The nanobody covers a hydrophobic pocket on a fungal peptidylprolyl isomerase, together with its rim, which carries charged side chains and a largely nonpolar loop. Structures and outcomes alike are computed rather than measured, so each shift in binding reflects how a variant's predicted interface is rated.

Target sequence: MGVTKQILKPGNGVDSPKKGDEVAMHYTGWLYNPNQPENKGDKFDSSHDRGQPLRSAIGMGRLIRGWDEGVPQMTVGEEALLTITGDYAYGERGFPGLIPPNATLLFHVQLVAINGKTA

Starting nanobody: QVQLQESGGGLVQPGGSLRLSCAASGFTLSSYWMSWVRQAPGEGREWVSTIRLGSDSTYYADSVEGRFTIARDNVKNTLYLLMDSLKSDDTAVYYCARLKGDDLLHLDFYWGQGTQVTVSS

Residues are numbered sequentially along each chain, not by an antibody scheme. Each variant is compared with the parent sequence, the best design up to that point.

The first variant is p.Trp33Tyr + p.Leu104His, and its predicted hold on the target is looser. In the parent sequence, Trp33 of CDR1 rests on target Phe95 and Leu98, while Leu104 of CDR3 lies against target Asp45 and Phe95. The variant cannot be placed reliably. More polar side chains may suit this patch poorly, but neither change is isolated.

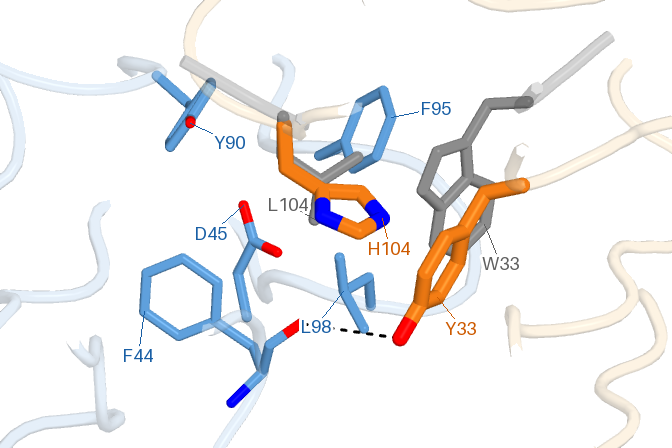
Binder p.Leu104His + p.Trp33Tyr near target Asp45, Phe95 and Leu98, with old side chains gray, new ones orange and target residues blue. These views use one predicted model apiece and draw its polar contacts as dashes; the text follows the consensus of the predictions, so the two can differ.

At first pass, p.Trp33Arg + p.Leu105Met + p.Leu107Val seems to hurt predicted binding. Binder Leu105 normally fills the pocket formed by target Tyr27, Leu54, Ile64, Trp67 and Phe107, and binder Leu107 runs along target Arg62, Leu63 and Ile64. No dependable complex emerges, so altered packing here and the new charge in CDR1 both remain possible causes.

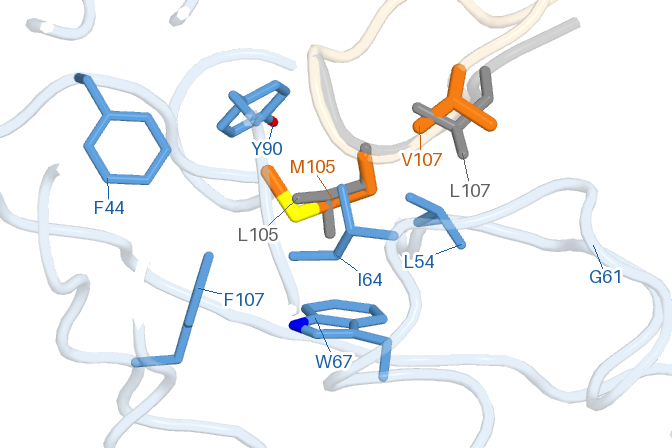
Binder p.Leu105Met + p.Leu107Val near target Leu54, Ile64 and Trp67.

The binder with p.Leu99Lys is predicted to bind more avidly than the parent sequence. Both side chains lie against target Phe95, lysine presumably through its aliphatic stem, so the contacts do not explain the gain. This CDR3 change is kept.

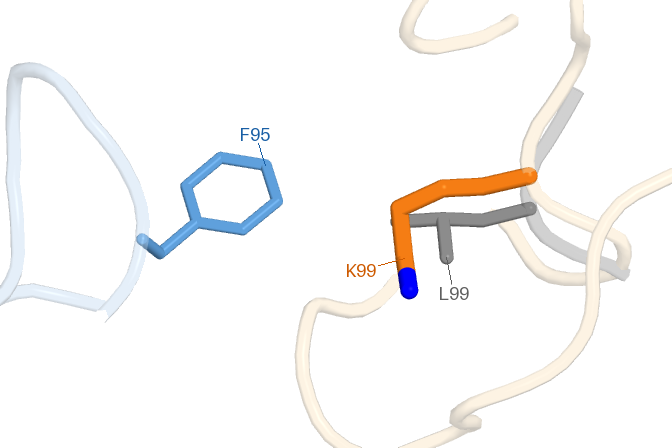
Binder p.Leu99Lys beside target Phe95.

One would expect the p.Leu107Phe variant to bind more weakly than the parent sequence. The leucine combines side-chain packing with a main-chain hydrogen bond to target Arg62. A rigid ring may fit poorly beside that pairing, although the variant's position is too uncertain to show it.

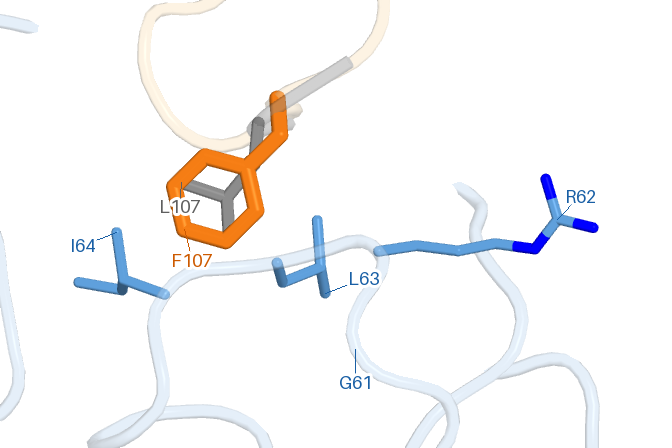
Binder p.Leu107Phe beside target Arg62, Leu63 and Ile64.

Under p.Thr50Tyr + p.Phe109Tyr, modelled binding is far better. Neither original residue touches the target consistently. Now Tyr50 of CDR2 settles against target Phe95, and Tyr109 of CDR3 grazes it. Hydrogen bonds also appear from binder Arg52 to the target Phe44 backbone and from the binder Asp102 backbone to target Arg50. Aromatic cover of the nonpolar loop plausibly helps, though the credit cannot be divided. Both changes are carried forward.

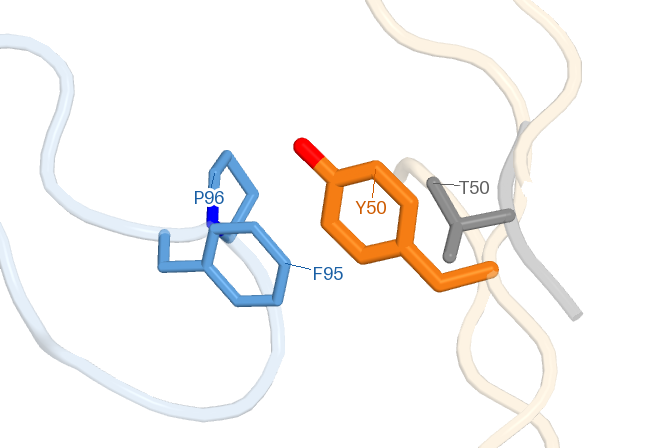
Binder p.Thr50Tyr beside target Phe95 and Pro96.

With p.Leu53Tyr + p.Lys99Ile + p.Leu107Lys, predicted engagement with the target intensifies. Where Leu53 of CDR2 only brushes target Arg50, tyrosine leans on it and hydrogen bonds to the target Ser46 backbone. Binder Ile99 skims target Phe95, which Lys99 no longer touches steadily. Binder Lys107 keeps the main-chain bond to target Arg62 but stops packing against it. Binder Arg52 trades its hydrogen bond for a salt bridge to target Asp49, and binder Trp33 leaves Phe95. The new polar contacts on the rim may explain the gain, and all three changes join the parent sequence.

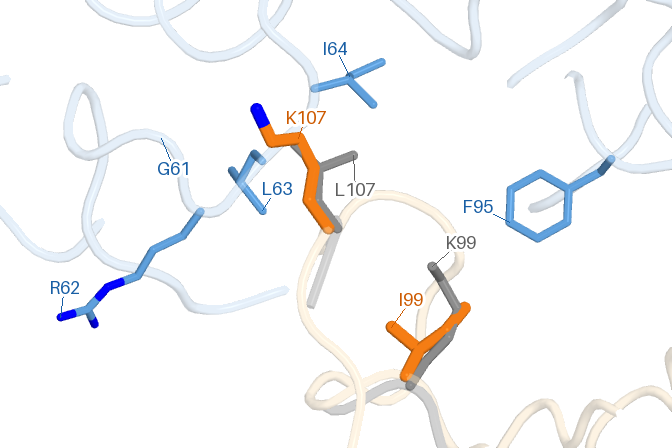
Binder p.Leu107Lys + p.Lys99Ile near target Arg62, Ile64 and Phe95.

The next variant is p.Trp33Tyr + p.His106Trp + p.Lys107Leu, and its computed hold is much looser. Binder Trp106 spreads over target Ser56, Arg62 and Leu63 but lacks the histidine's hydrogen bond to Ser56, while the smaller Tyr33 scarcely reaches target Leu98. Either loss could matter, even though binder Leu107 regains contact with the side of Arg62.

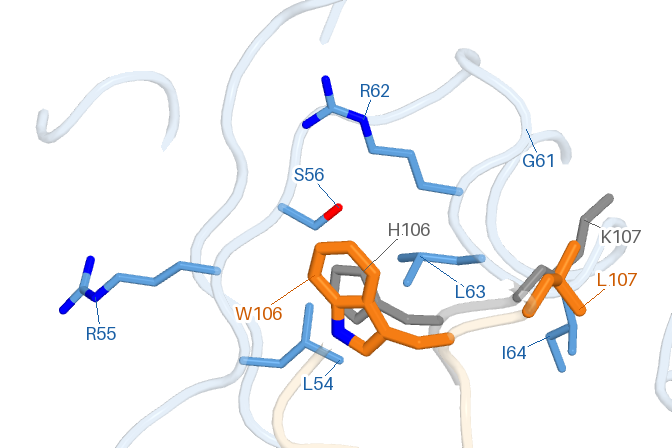
Binder p.Lys107Leu + p.His106Trp near target Ser56, Arg62 and Leu63.

On a first look, p.Tyr59Val + p.Asp103Pro seems to hurt predicted binding severely. In the parent sequence, Tyr59 of CDR2 covers target Gly97 and Leu98, and Asp103 of CDR3 meets target Leu54. Valine has less reach and proline may distort CDR3, but without a reliable complex both explanations are conjecture.

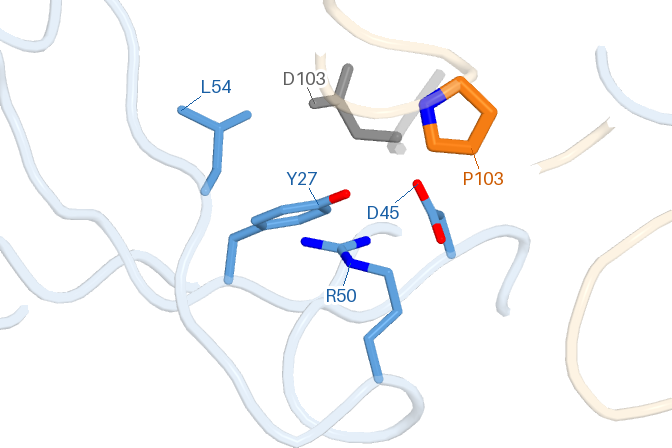
Binder p.Asp103Pro near target Tyr27, Asp45 and Leu54.

The binder with p.Arg52Lys + p.Asp103Glu + p.Lys107Glu is expected to bind far less avidly than the parent sequence. Binder Lys52 preserves the salt bridge to target Asp49, and Glu107 retains the lysine's contacts. The longer binder Glu103 reaches target Tyr27 and takes over the Arg50 salt bridge from binder Asp102, but it also approaches target Asp45. Repulsion between those like charges may contribute.

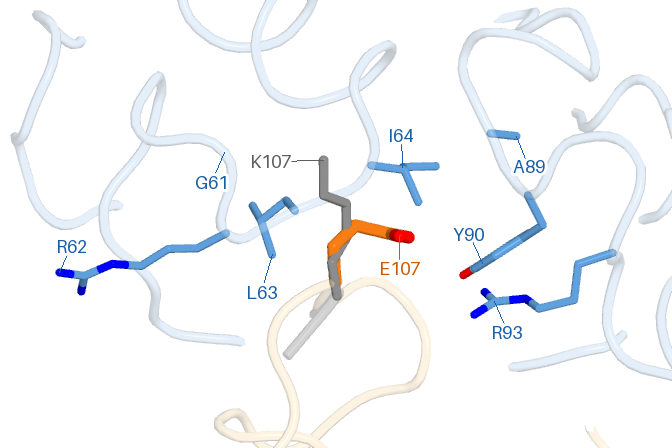
Binder p.Lys107Glu near target Arg62, Leu63 and Ile64.

One would expect p.Asp102Gln + p.Leu105Val to bind about as tightly as the parent sequence, which is retained. Binder Gln102 loses the salt bridge to target Arg50 but keeps hydrogen bonds to Arg50 and Gln52. Binder Val105 still occupies the pocket, packing against target Leu63 in place of Ile64, which suggests that a smaller branched side chain is tolerated.

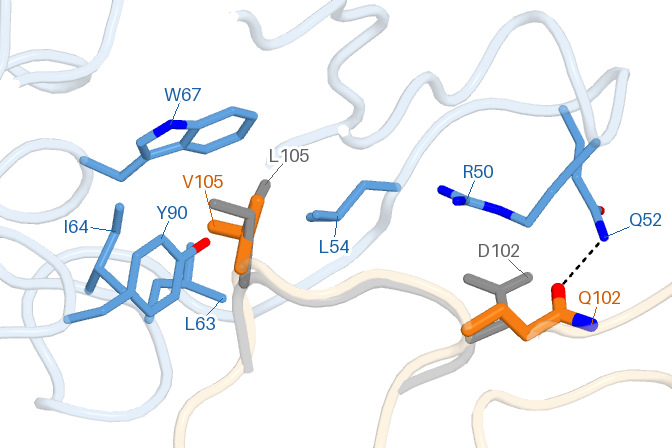
Binder p.Leu105Val + p.Asp102Gln near target Arg50, Gln52, Leu63 and Trp67.

Under p.Asp102Glu, predicted binding is essentially unaffected, and the change is not kept. Glutamate still lies against target Arg50 and hydrogen bonds to Gln52, but forms neither the salt bridge nor the backbone bond to Arg50. Both therefore appear dispensable.

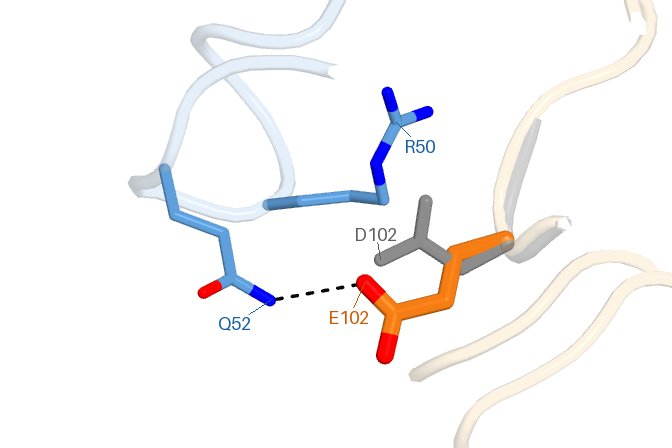
Binder p.Asp102Glu beside target Arg50 and Gln52.

The p.Tyr109Ser variant's modelled engagement fades sharply. Binder Tyr109 only grazes target Arg93 and Phe95, and serine makes no lasting contact. Such light contacts hardly explain so large an effect. Because contacts also shift at binder Trp47, Tyr59 and Asp102, the ring may help hold the binding loops in position.

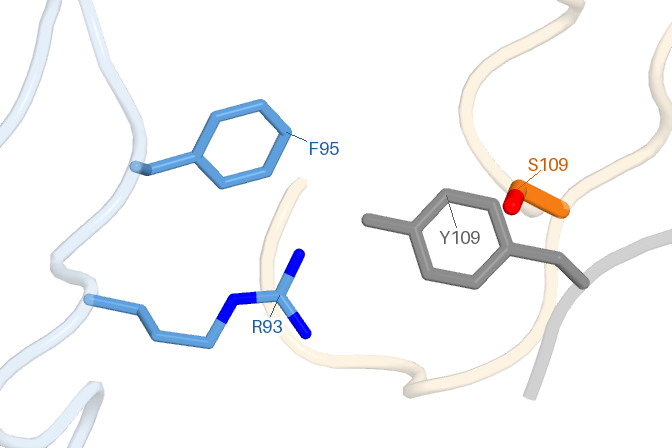
Binder p.Tyr109Ser beside target Arg93 and Phe95.

The change p.Lys107Tyr leaves the predicted hold looser. The main-chain bond to target Arg62 and the contact with Ile64 survive, but packing against Leu63 is lost. As with phenylalanine earlier, a bulky ring seems less suited to this edge than an aliphatic chain.

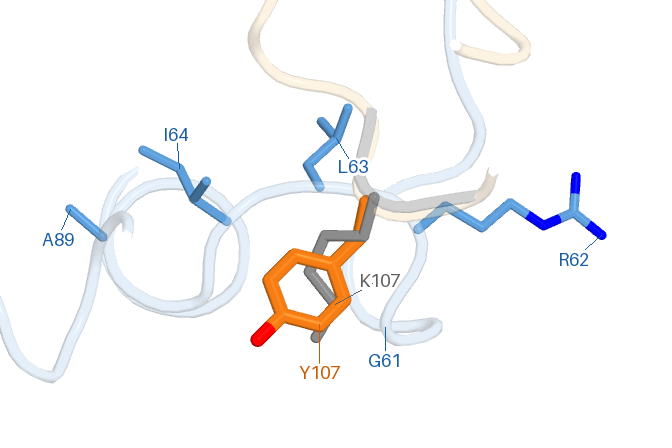
Binder p.Lys107Tyr beside target Arg62, Leu63 and Ile64.

At first pass, p.Tyr50Ala + p.Asp103Glu + p.Lys107His seems to hurt computed binding greatly. Binder Ala50 touches target Phe95 but no longer Pro96, and binder Glu103 again nears target Asp45. Binder His107 adds a hydrogen bond to the target Ile64 backbone, while neighbouring His106 loses its bond to target Ser56. Reduced loop coverage and charge repulsion are plausible but inseparable causes.

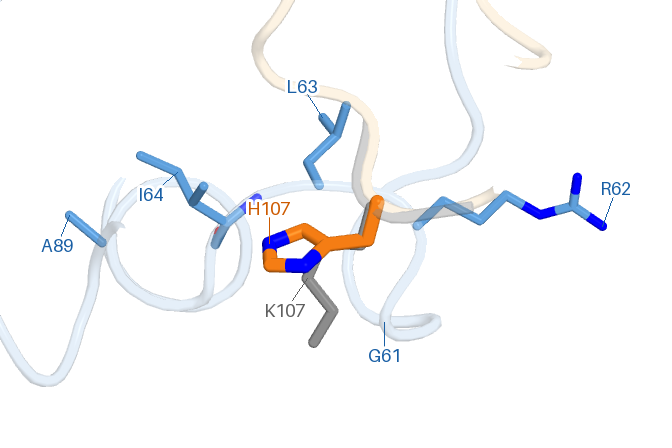
Binder p.Lys107His beside target Arg62, Leu63 and Ile64.

The binder with p.Tyr50Lys + p.Tyr59Arg + p.Tyr109Val is predicted to bind much less avidly than the parent sequence. Binder Lys50 and Arg59 replace packing against target Pro96 and Gly97 with hydrogen bonds to their backbones, and binder Val109 has no stable contact. Those bonds apparently cannot compensate for removing three aromatic rings around a nonpolar loop.

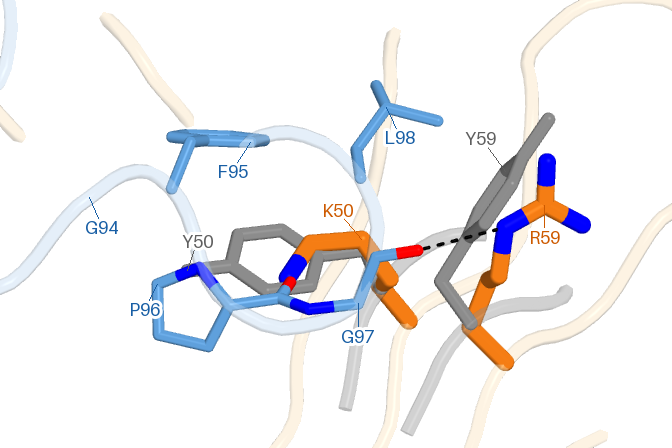
Binder p.Tyr59Arg + p.Tyr50Lys near target Phe95, Pro96, Gly97 and Leu98.

One would expect p.Trp33Lys + p.Leu104Trp + p.Leu105Phe to bind far more weakly than the parent sequence. The two leucines normally seat CDR3 at the pocket, their backbones hydrogen bonding to target Asp45, Tyr90 and Ile64. Larger rings may crowd this arrangement, and lysine may cover target Leu98 less well than tryptophan, but no trustworthy placement is available to check.

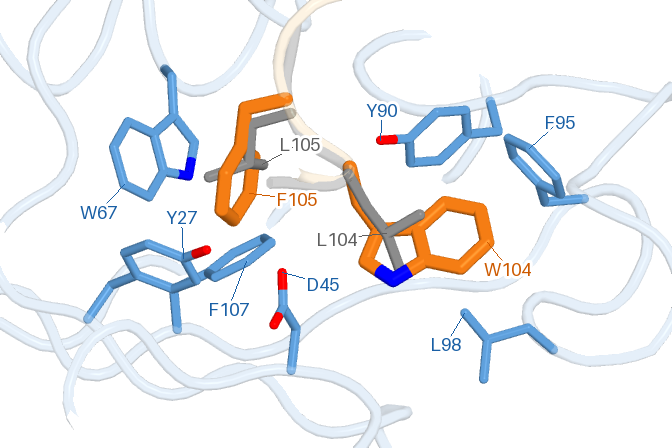
Binder p.Leu105Phe + p.Leu104Trp near target Tyr27, Asp45, Trp67 and Tyr90.

The best design overall is p.Thr50Tyr + p.Leu53Tyr + p.Leu99Ile + p.Leu107Lys + p.Phe109Tyr. Its interface is modelled with confidence, and it is predicted to bind far better than the start.

Final sequence: QVQLQESGGGLVQPGGSLRLSCAASGFTLSSYWMSWVRQAPGEGREWVSYIRYGSDSTYYADSVEGRFTIARDNVKNTLYLLMDSLKSDDTAVYYCARIKGDDLLHKDYYWGQGTQVTVSS

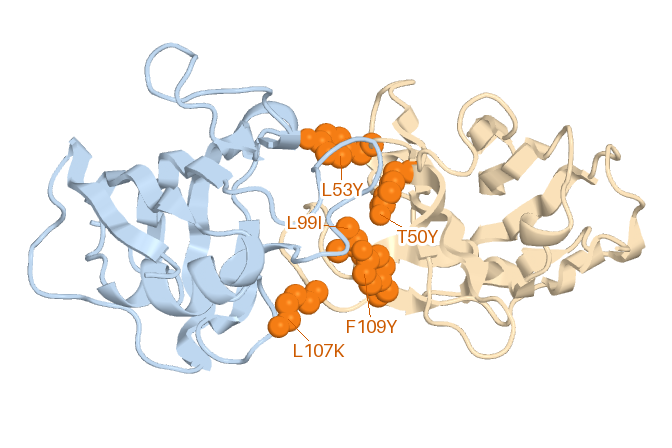
The final complex, with the target pale blue, the binder pale orange and side chains that differ from the start as orange spheres.

The predictions favor a binder whose CDR3 brings branched aliphatic side chains to the pocket, with leucine at 104 and leucine or perhaps valine at 105, secured by backbone bonds to target Asp45, Arg62, Ile64 and Tyr90. Beside them, the best design has a short Asp103, His106 bonded to target Ser56, and a flexible Lys107, while position 102 accepts other polar residues that reach target Gln52. Around the target loop from Phe95 to Leu98, the predictions favor aromatic binder residues: Trp33, Tyr50, Tyr59 and, on the most direct evidence, Tyr109. Binder Arg52 and Tyr53 complement the charged rim. The clearest things to avoid are a large ring at 107 and a small polar residue at 109. Variants with several changes also argue, less directly, against bulkier residues at 104 to 106, glutamate or proline at 103, and charged replacements for the aromatics.